# Tuning a nanobody against an Ltp-like lipoprotein domain

Target, the Ltp-like helix-turn-helix region of a putative surface-exposed lipoprotein from Actinomycetes: MTSGQENALAAAENYLEIAPFSRKGLIRQLSSDAGDGYSRKDATYAADHVDVDWKEQAVKAAENYLDISPFSRQAMIEQLSSDAGDGYTRAQAEHGAEKAGL

Starting nanobody: QVQLQESGGGLVQPGGSLRLSCAASGFPVFLISMRWYRQAPGEEREFVAFIMRASSLTNYADSVKGRFTISRDNGKNTLYLQMNSLKPEDTAVYFCVADLGDDDESWGQGTQVTVSS

Backbone model:
């Protein structure tokens, strides 16, 4: 594990302690100038090596949205799975919506 | 159809404060991660602050940490940047930016902040 991979993994773990992320969303966070600026390769390594259940992350994200505003099931799935939204897979988004009560 | 309109810029003395507003239309502000950028004359745009969709997670450029605070008001559909302890080096045009995914972004027109005696 390179120094860049090691640092990116630690940053990923810190982010997941604060907020829910999809795999794609975590890669974007780690590799963007608004985040930590890791290379996409190191960010991808980190996202693939964190010990996290992406379906459970989708549940947490759905619950956060419902704390702010009501959603239909279809609107929640679209928000969780879209590129402008959270970037979960559709299966993860469906799981998140269902477990959040939609 | 995402539109962003910044306001609240102006001339302020060093040590002063300003609050920038970014009125959003075409989307609720809590559904999309949003950022502030700034650009001084002759410089590249630089990251200032970030707020994650549906979350209190925020990040700041080192140069503004402890002085600037990003926030949003879901009821007014507005993003804010509270800027305290302003310095001449904060002089720039400030832009509100919505992250639309896949390197797609929507930018406001910008609001001028000038910090001078």

Residues are numbered sequentially along each chain, without an antibody numbering scheme. Nothing here is measured in a lab: the structures and the effect of every change are computed predictions.

The site spans helices and loops. At the start, nanobody F30 and L31 in CDR1 lie against a patch around target Y65 and F71. In CDR2, M52 and L57 cover target A19 and F21, while R53 pairs with target D86. Nanobody R35, Y37, F47 and F50 gather around the target loop carrying D33 and A34.

## Design 1: F30L, L57A, G101D

Note on F30L, L57A and G101D: predicted binding drops sharply. The variant has no reliable pose. Nanobody F30 normally rests on target Y65, I68, S69 and F71, and L57 on target Y15, I18, A19 and F21. Shrinking both may strip away hydrophobic contact, while D101 adds charge near target D83. The three effects cannot be separated.

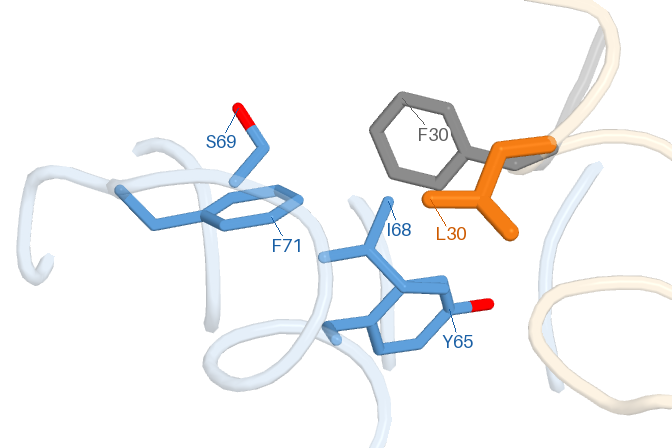
F30L laid onto the earlier pose, with the old side chain gray, the new one orange, and target Y65, I68, S69 and F71 blue. The close-ups each come from a single predicted structure, whose polar contacts are dashed; the text counts only contacts that most of the models share.

## Design 2: L31F, I32R, R53F

The L31F, I32R, R53F variant is predicted to bind far less strongly, and its placement is uncertain. Phenylalanine cannot reproduce the salt bridge from nanobody R53 to target D86. CDR1 also gains bulk at position 31, against target Y65, F71 and Q79, and charge at position 32. Any of these could contribute.

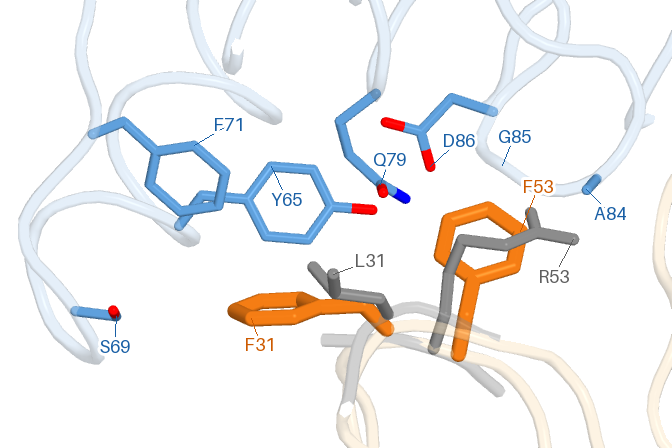
L31F and R53F with target Y65, F71, Q79 and D86.

## Design 3: F50S, A54V, L100K

Introduced into the starting design, F50S, A54V and L100K produce a large predicted loss in binding. No dependable complex emerges. Serine gives up the ring that covers target Q29 and A34, and valine may crowd target Y65 where alanine fits. Nanobody L100 only grazes the target, though its replacement cannot be excluded as a cause.

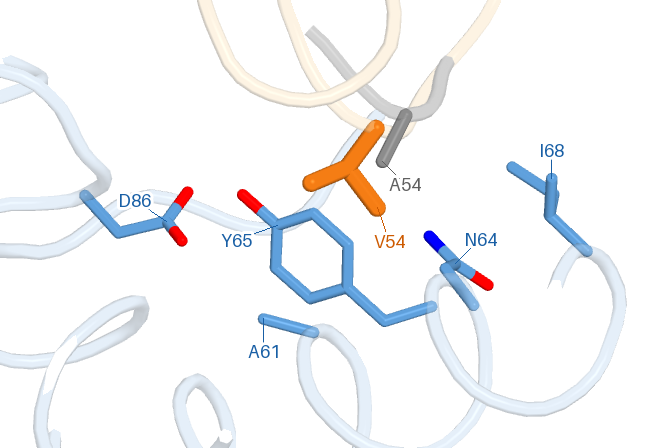
A54V laid onto the earlier pose, with target N64, Y65 and I68.

## Design 4: M52H

Note on M52H: predicted binding goes up. In CDR2, methionine touches target A19 and F21, whereas histidine keeps only F21. A compact, flat ring may suit that aromatic neighbor better than a flexible chain, although the contacts alone do not explain the gain. M52H is carried forward.

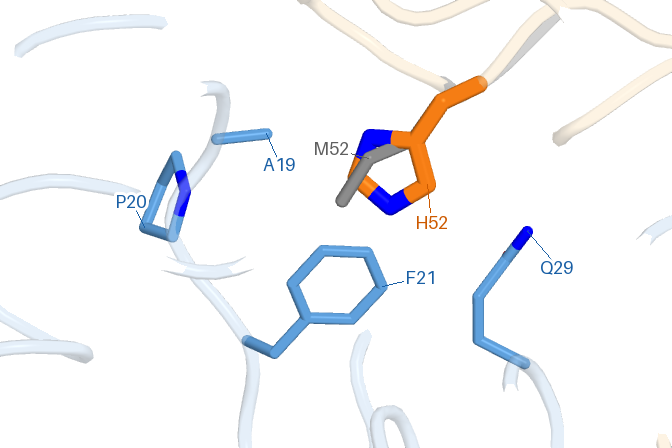
M52H with target A19, P20 and F21.

## Design 5: I32V, F50L, A54V

The I32V, F50L, A54V variant is expected to bind much less strongly than the best design so far. Its pose is unresolved. Nanobody I32 only brushes target A84, so suspicion falls on the lost ring at 50 and the branched side chain at 54. Design 3 also alters both positions, so neither is isolated.

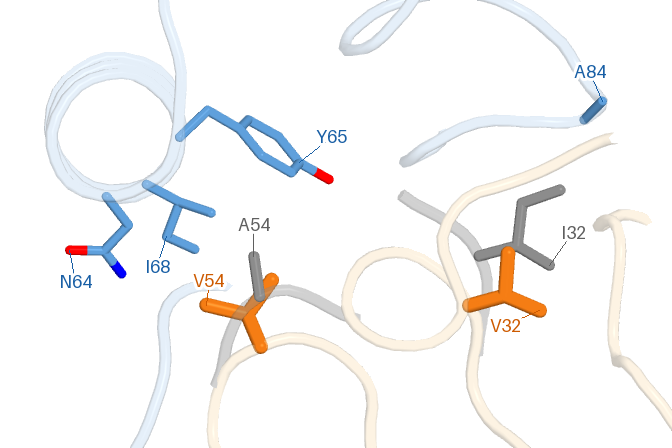
A54V and I32V with target N64, Y65, I68 and A84.

## Design 6: F30P, A54M

Introduced into the best design so far, F30P and A54M produce a steep loss in predicted binding, leaving no credible pose. Proline removes the aromatic side chain from the patch around target Y65 and constrains the CDR1 backbone. Methionine needs much more room than alanine beside that same tyrosine.

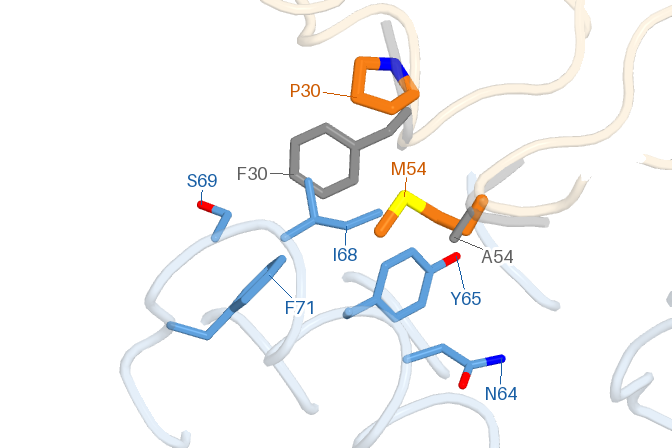
A54M and F30P with target Y65, I68, S69 and F71.

## Design 7: F50M, R53D, D102S

Note on F50M, R53D and D102S: expected binding falls a long way. The nanobody cannot be placed reliably. In the best design so far, R53 pairs with target D86 and hydrogen-bonds to the backbone of target A84 and G85, so an aspartate could turn attraction into repulsion. The variant also gives up the F50 ring and the salt bridge that nanobody D102 now makes with target R28.

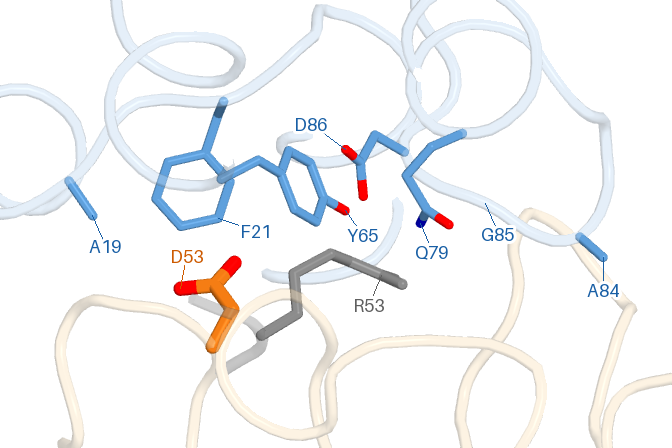
R53D with target A84, G85 and D86.

## Design 8: L57I

The L57I variant is predicted to bind less strongly. Isoleucine touches the same target residues as leucine: Y15, I18 and F21. Nearby, nanobody N59 gains contact with target G35, while R53 loses its hydrogen bond to the target A84 backbone. Branching closer to the backbone may shift CDR2, which suggests that shape matters here as well as hydrophobicity. L57 stays.

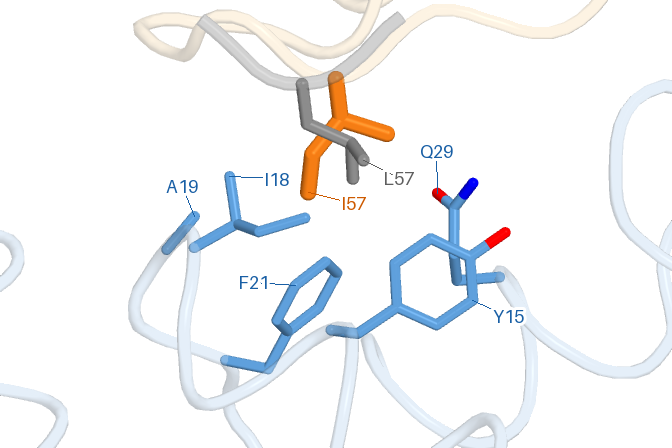
L57I with target Y15, I18 and F21.

## Design 9: L31S, D99E

Introduced into the best design so far, L31S and D99E produce a predicted gain in binding. Serine gives up leucine's contacts with target Y65 and F71 but keeps the backbone hydrogen bond to target Q79. In CDR3, D99 only skims target A84, whereas the longer glutamate forms a salt bridge with target R28.

That new pairing plausibly helps, even as nanobody R53 loses its bridge to target D86, but neither change is tested alone. Both are carried forward.

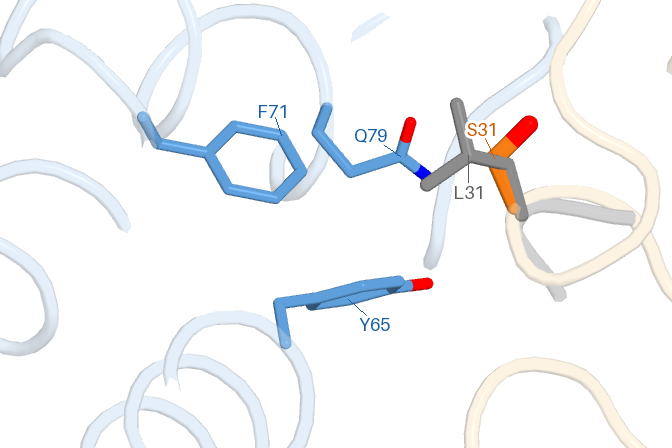
L31S with target Y65, F71 and Q79.

## Design 10: I32Q, S33D, D102I

Note on I32Q, S33D and D102I: predicted binding rises. Nanobody position 32 still only grazes target A84, position 33 makes no lasting contact before or after, and I102 abandons the salt bridge to target R28.

Elsewhere, nanobody R53 regains its bridge to target D86 while loosening against A84 and G85, and framework N74 meets target I68. The benefit may be indirect, since the changed residues' own contacts do not explain it. All three are kept.

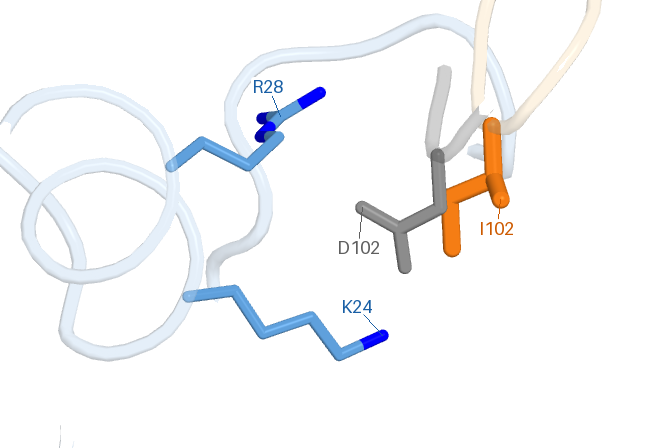
D102I with target K24 and R28.

## Design 11: Q32L

The Q32L variant is expected to bind about as strongly as the best design so far. Both side chains make only glancing contact with target A84, so polarity seems to matter little here. Nanobody R53 recovers a hydrogen bond to the A84 backbone without evident benefit. Q32 stays.

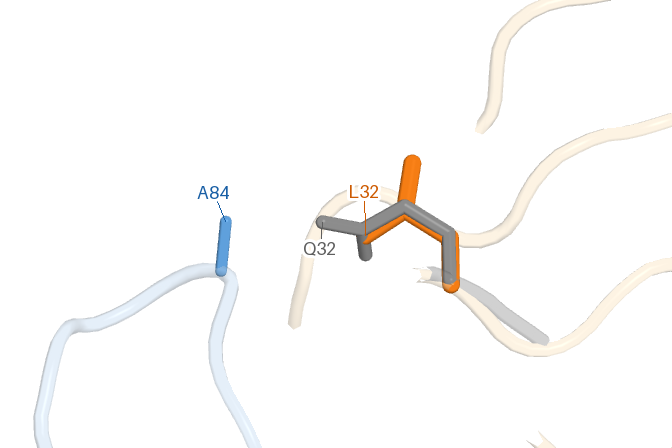
Q32L with target A84.

## Design 12: H52R, R53S

Introduced into the best design so far, H52R and R53S produce a large predicted loss in binding. The pose becomes uncertain. The arginine effectively moves one place along CDR2, displacing the ring against target F21. Serine at 53 is uncharged and cannot form the salt bridge to target D86. Keeping a positive charge nearby appears insufficient.

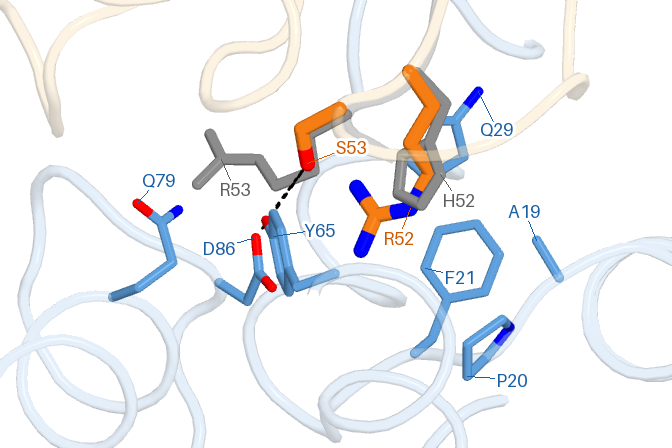
R53S and H52R with target F21, Y65 and D86.

## Design 13: F30A, F50W, S55R

Note on F30A, F50W and S55R: computed binding goes down steeply, with no trustworthy pose. Alanine leaves the patch around target Y65 largely uncovered. Tryptophan may be too large against target Q29 and A34, and arginine adds bulk where serine just brushes target A19 and N64. Their separate effects are unknown.

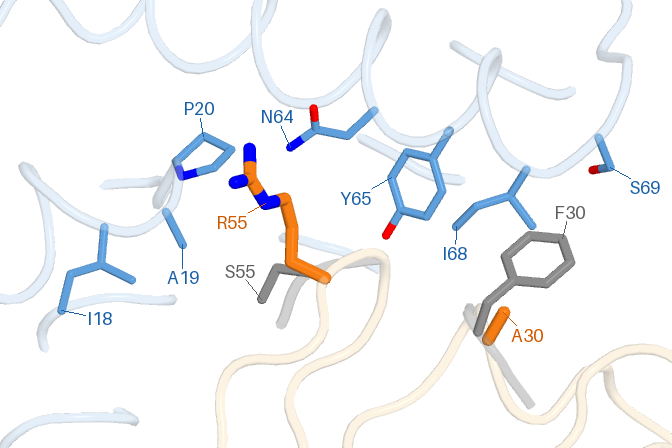
F30A and S55R with target A19, N64, Y65 and I68.

## Design 14: F30L, L100E

The F30L, L100E variant is predicted to bind far less strongly. Leucine still meets target Y65, I68 and F71 but misses S69. Glutamate at 100 remains at the edge, near target D83, where like charges may repel. Although nanobody E99 adds contact with target R28, F47 loses target D33 and N59 loses its hydrogen bond to target Y15, suggesting a wider disturbance.

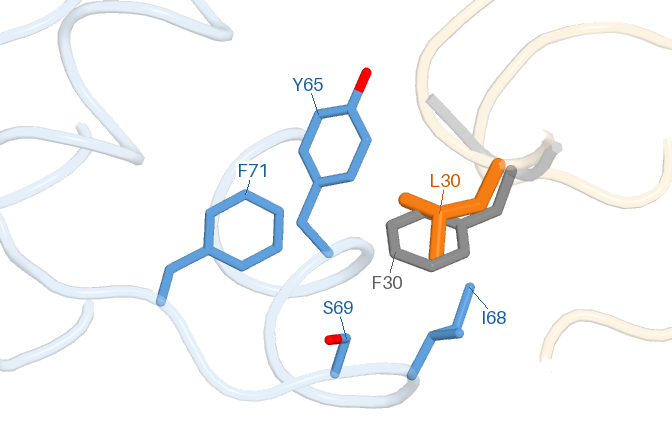
F30L with target Y65, I68, S69 and F71.

## Design 15: L100S

Introduced into the best design so far, L100S produces no net change in predicted binding. Leucine only skims target D83 and A84, and serine only A84, so a hydrophobic side chain seems unnecessary here. Nanobody E99 gains contact with target R28, while R35 loses its salt bridge to target D33. L100 stays.

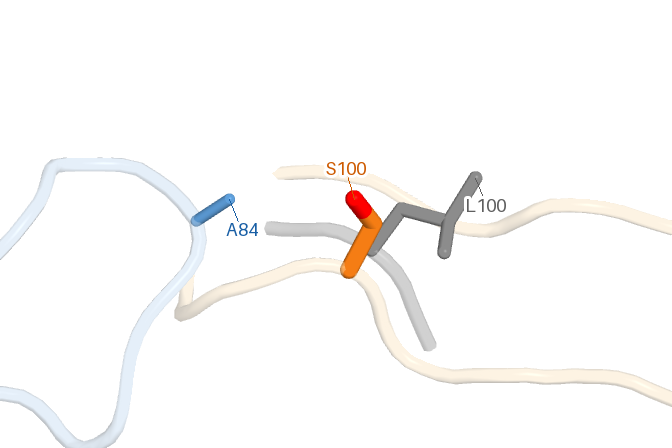
L100S with target A84.

## Design 16: F30S

Note on F30S: predicted binding goes down. Serine keeps contact with target I68 but loses Y65, S69 and F71, and added contact between nanobody E99 and target R28 does not make up for it. This single change supports the idea that the broad phenylalanine ring helps by covering the patch. F30 stays.

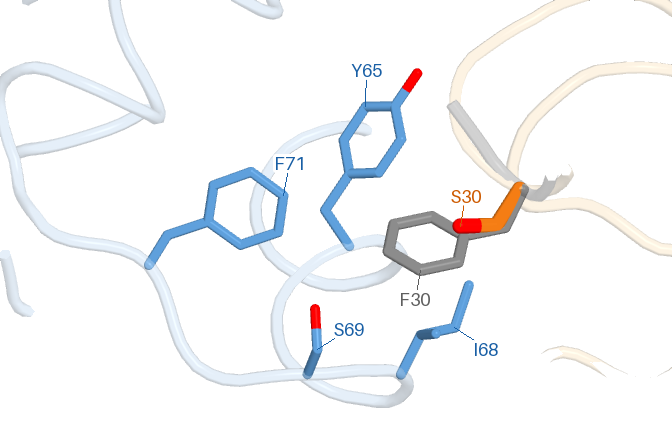
F30S with target Y65, I68, S69 and F71.

## Design 17: R35L, E99A, L100F

The R35L, E99A, L100F variant is expected to bind less strongly. Leucine at 35 loses the salt bridge to target D33, and alanine at 99 loses the one to target R28. Phenylalanine at 100 hardly reaches target A84, offering little in return. The lost charge pairs are a likely explanation, and none of the changes is kept.

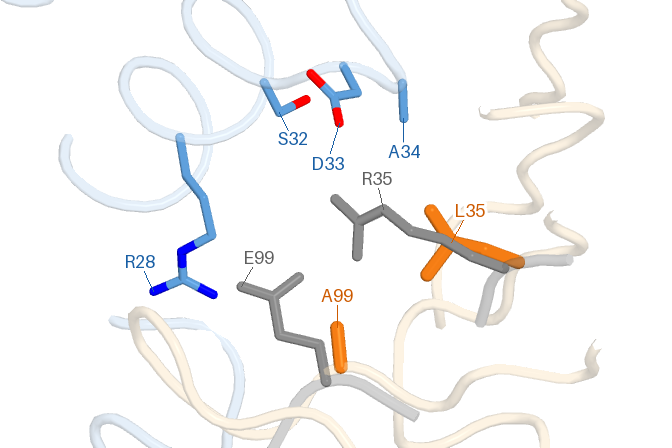
R35L and E99A with target R28, D33 and A34.

## Design 18: F30I, E99K

Introduced into the best design so far, F30I and E99K produce a large drop in expected binding. No reliable pose remains. Isoleucine lacks the flat ring that lies against target Y65 and F71, and lysine puts a positive charge where glutamate pairs with target R28. Both could contribute.

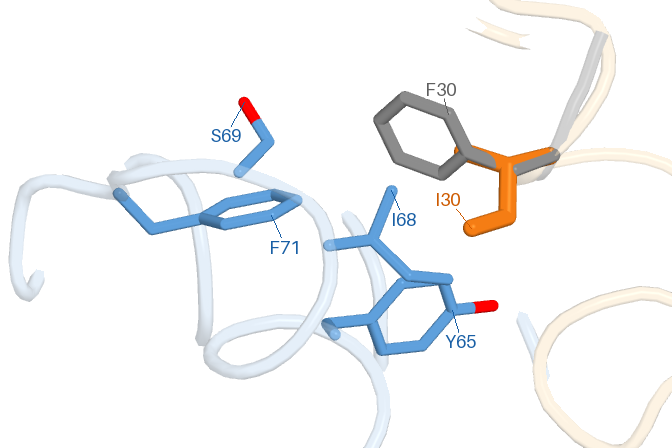
F30I laid onto the earlier pose, with target Y65, I68, S69 and F71.

## Design 19: F30Y, H52F, N59G

Note on F30Y, H52F and N59G: predicted binding falls sharply, and the placement is unresolved. Positions 30 and 52 remain aromatic but grow larger. Glycine removes the side chain of nanobody N59, which hydrogen-bonds to target Y15 and the backbone of target A34. That loss may matter, but a poor fit of either ring is also possible.

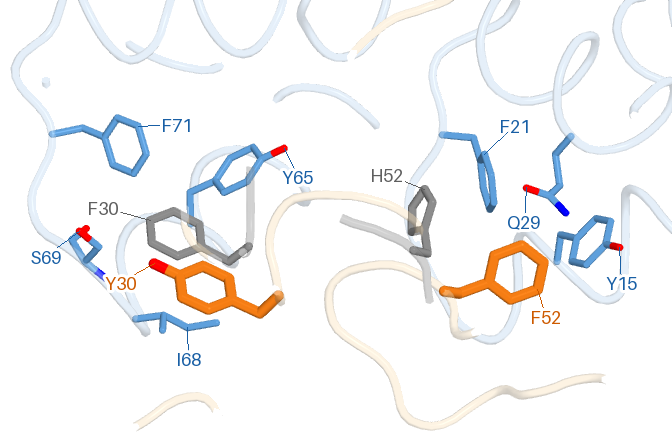
F30Y and H52F with target F21, Y65 and F71.

## The resulting nanobody

Design 10 is the best overall, carrying L31S, I32Q, S33D, M52H, D99E and D102I. Its interface is modelled with confidence, and it is predicted to bind far more strongly than the start.

Final sequence: QVQLQESGGGLVQPGGSLRLSCAASGFPVFSQDMRWYRQAPGEEREFVAFIHRASSLTNYADSVKGRFTISRDNGKNTLYLQMNSLKPEDTAVYFCVAELGIDDESWGQGTQVTVSS

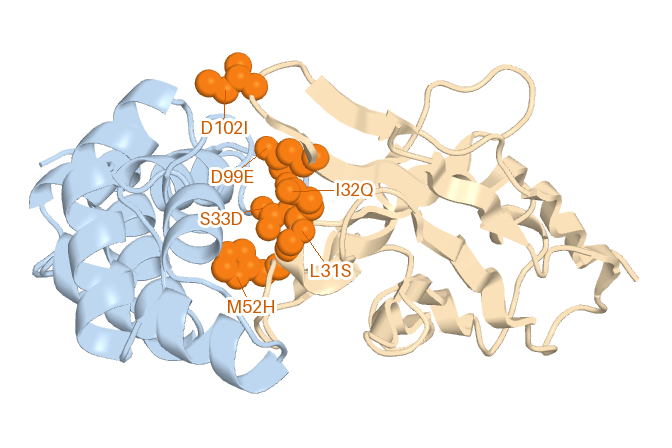
The final complex, with the target pale blue, the nanobody pale orange and the side chains that differ from the start as orange spheres.

## What this target wants from a binder

The predictions favor phenylalanine at nanobody position 30 over target Y65, I68 and F71, histidine at 52 against target F21, and leucine at 57 against target Y15, I18 and F21. Single changes support each preference. F50, a small A54 and the hydrogen-bonding N59 also look worth keeping, although they are changed only in combinations. Framework Y37 and F47 contact target D33 but are untested.

The favored charges are arginine at nanobody 35 for target D33, arginine at 53 for target D86, and glutamate at 99 for target R28. Serine can serve at 31, where the backbone bonds to target Q79. Position 32 tolerates glutamine or leucine, and 100 leucine or serine.

The predictions argue against shrinking F30 or swapping L57 for isoleucine and, less directly, against enlarging A54, replacing R53, or placing like charges opposite target R28 and D86.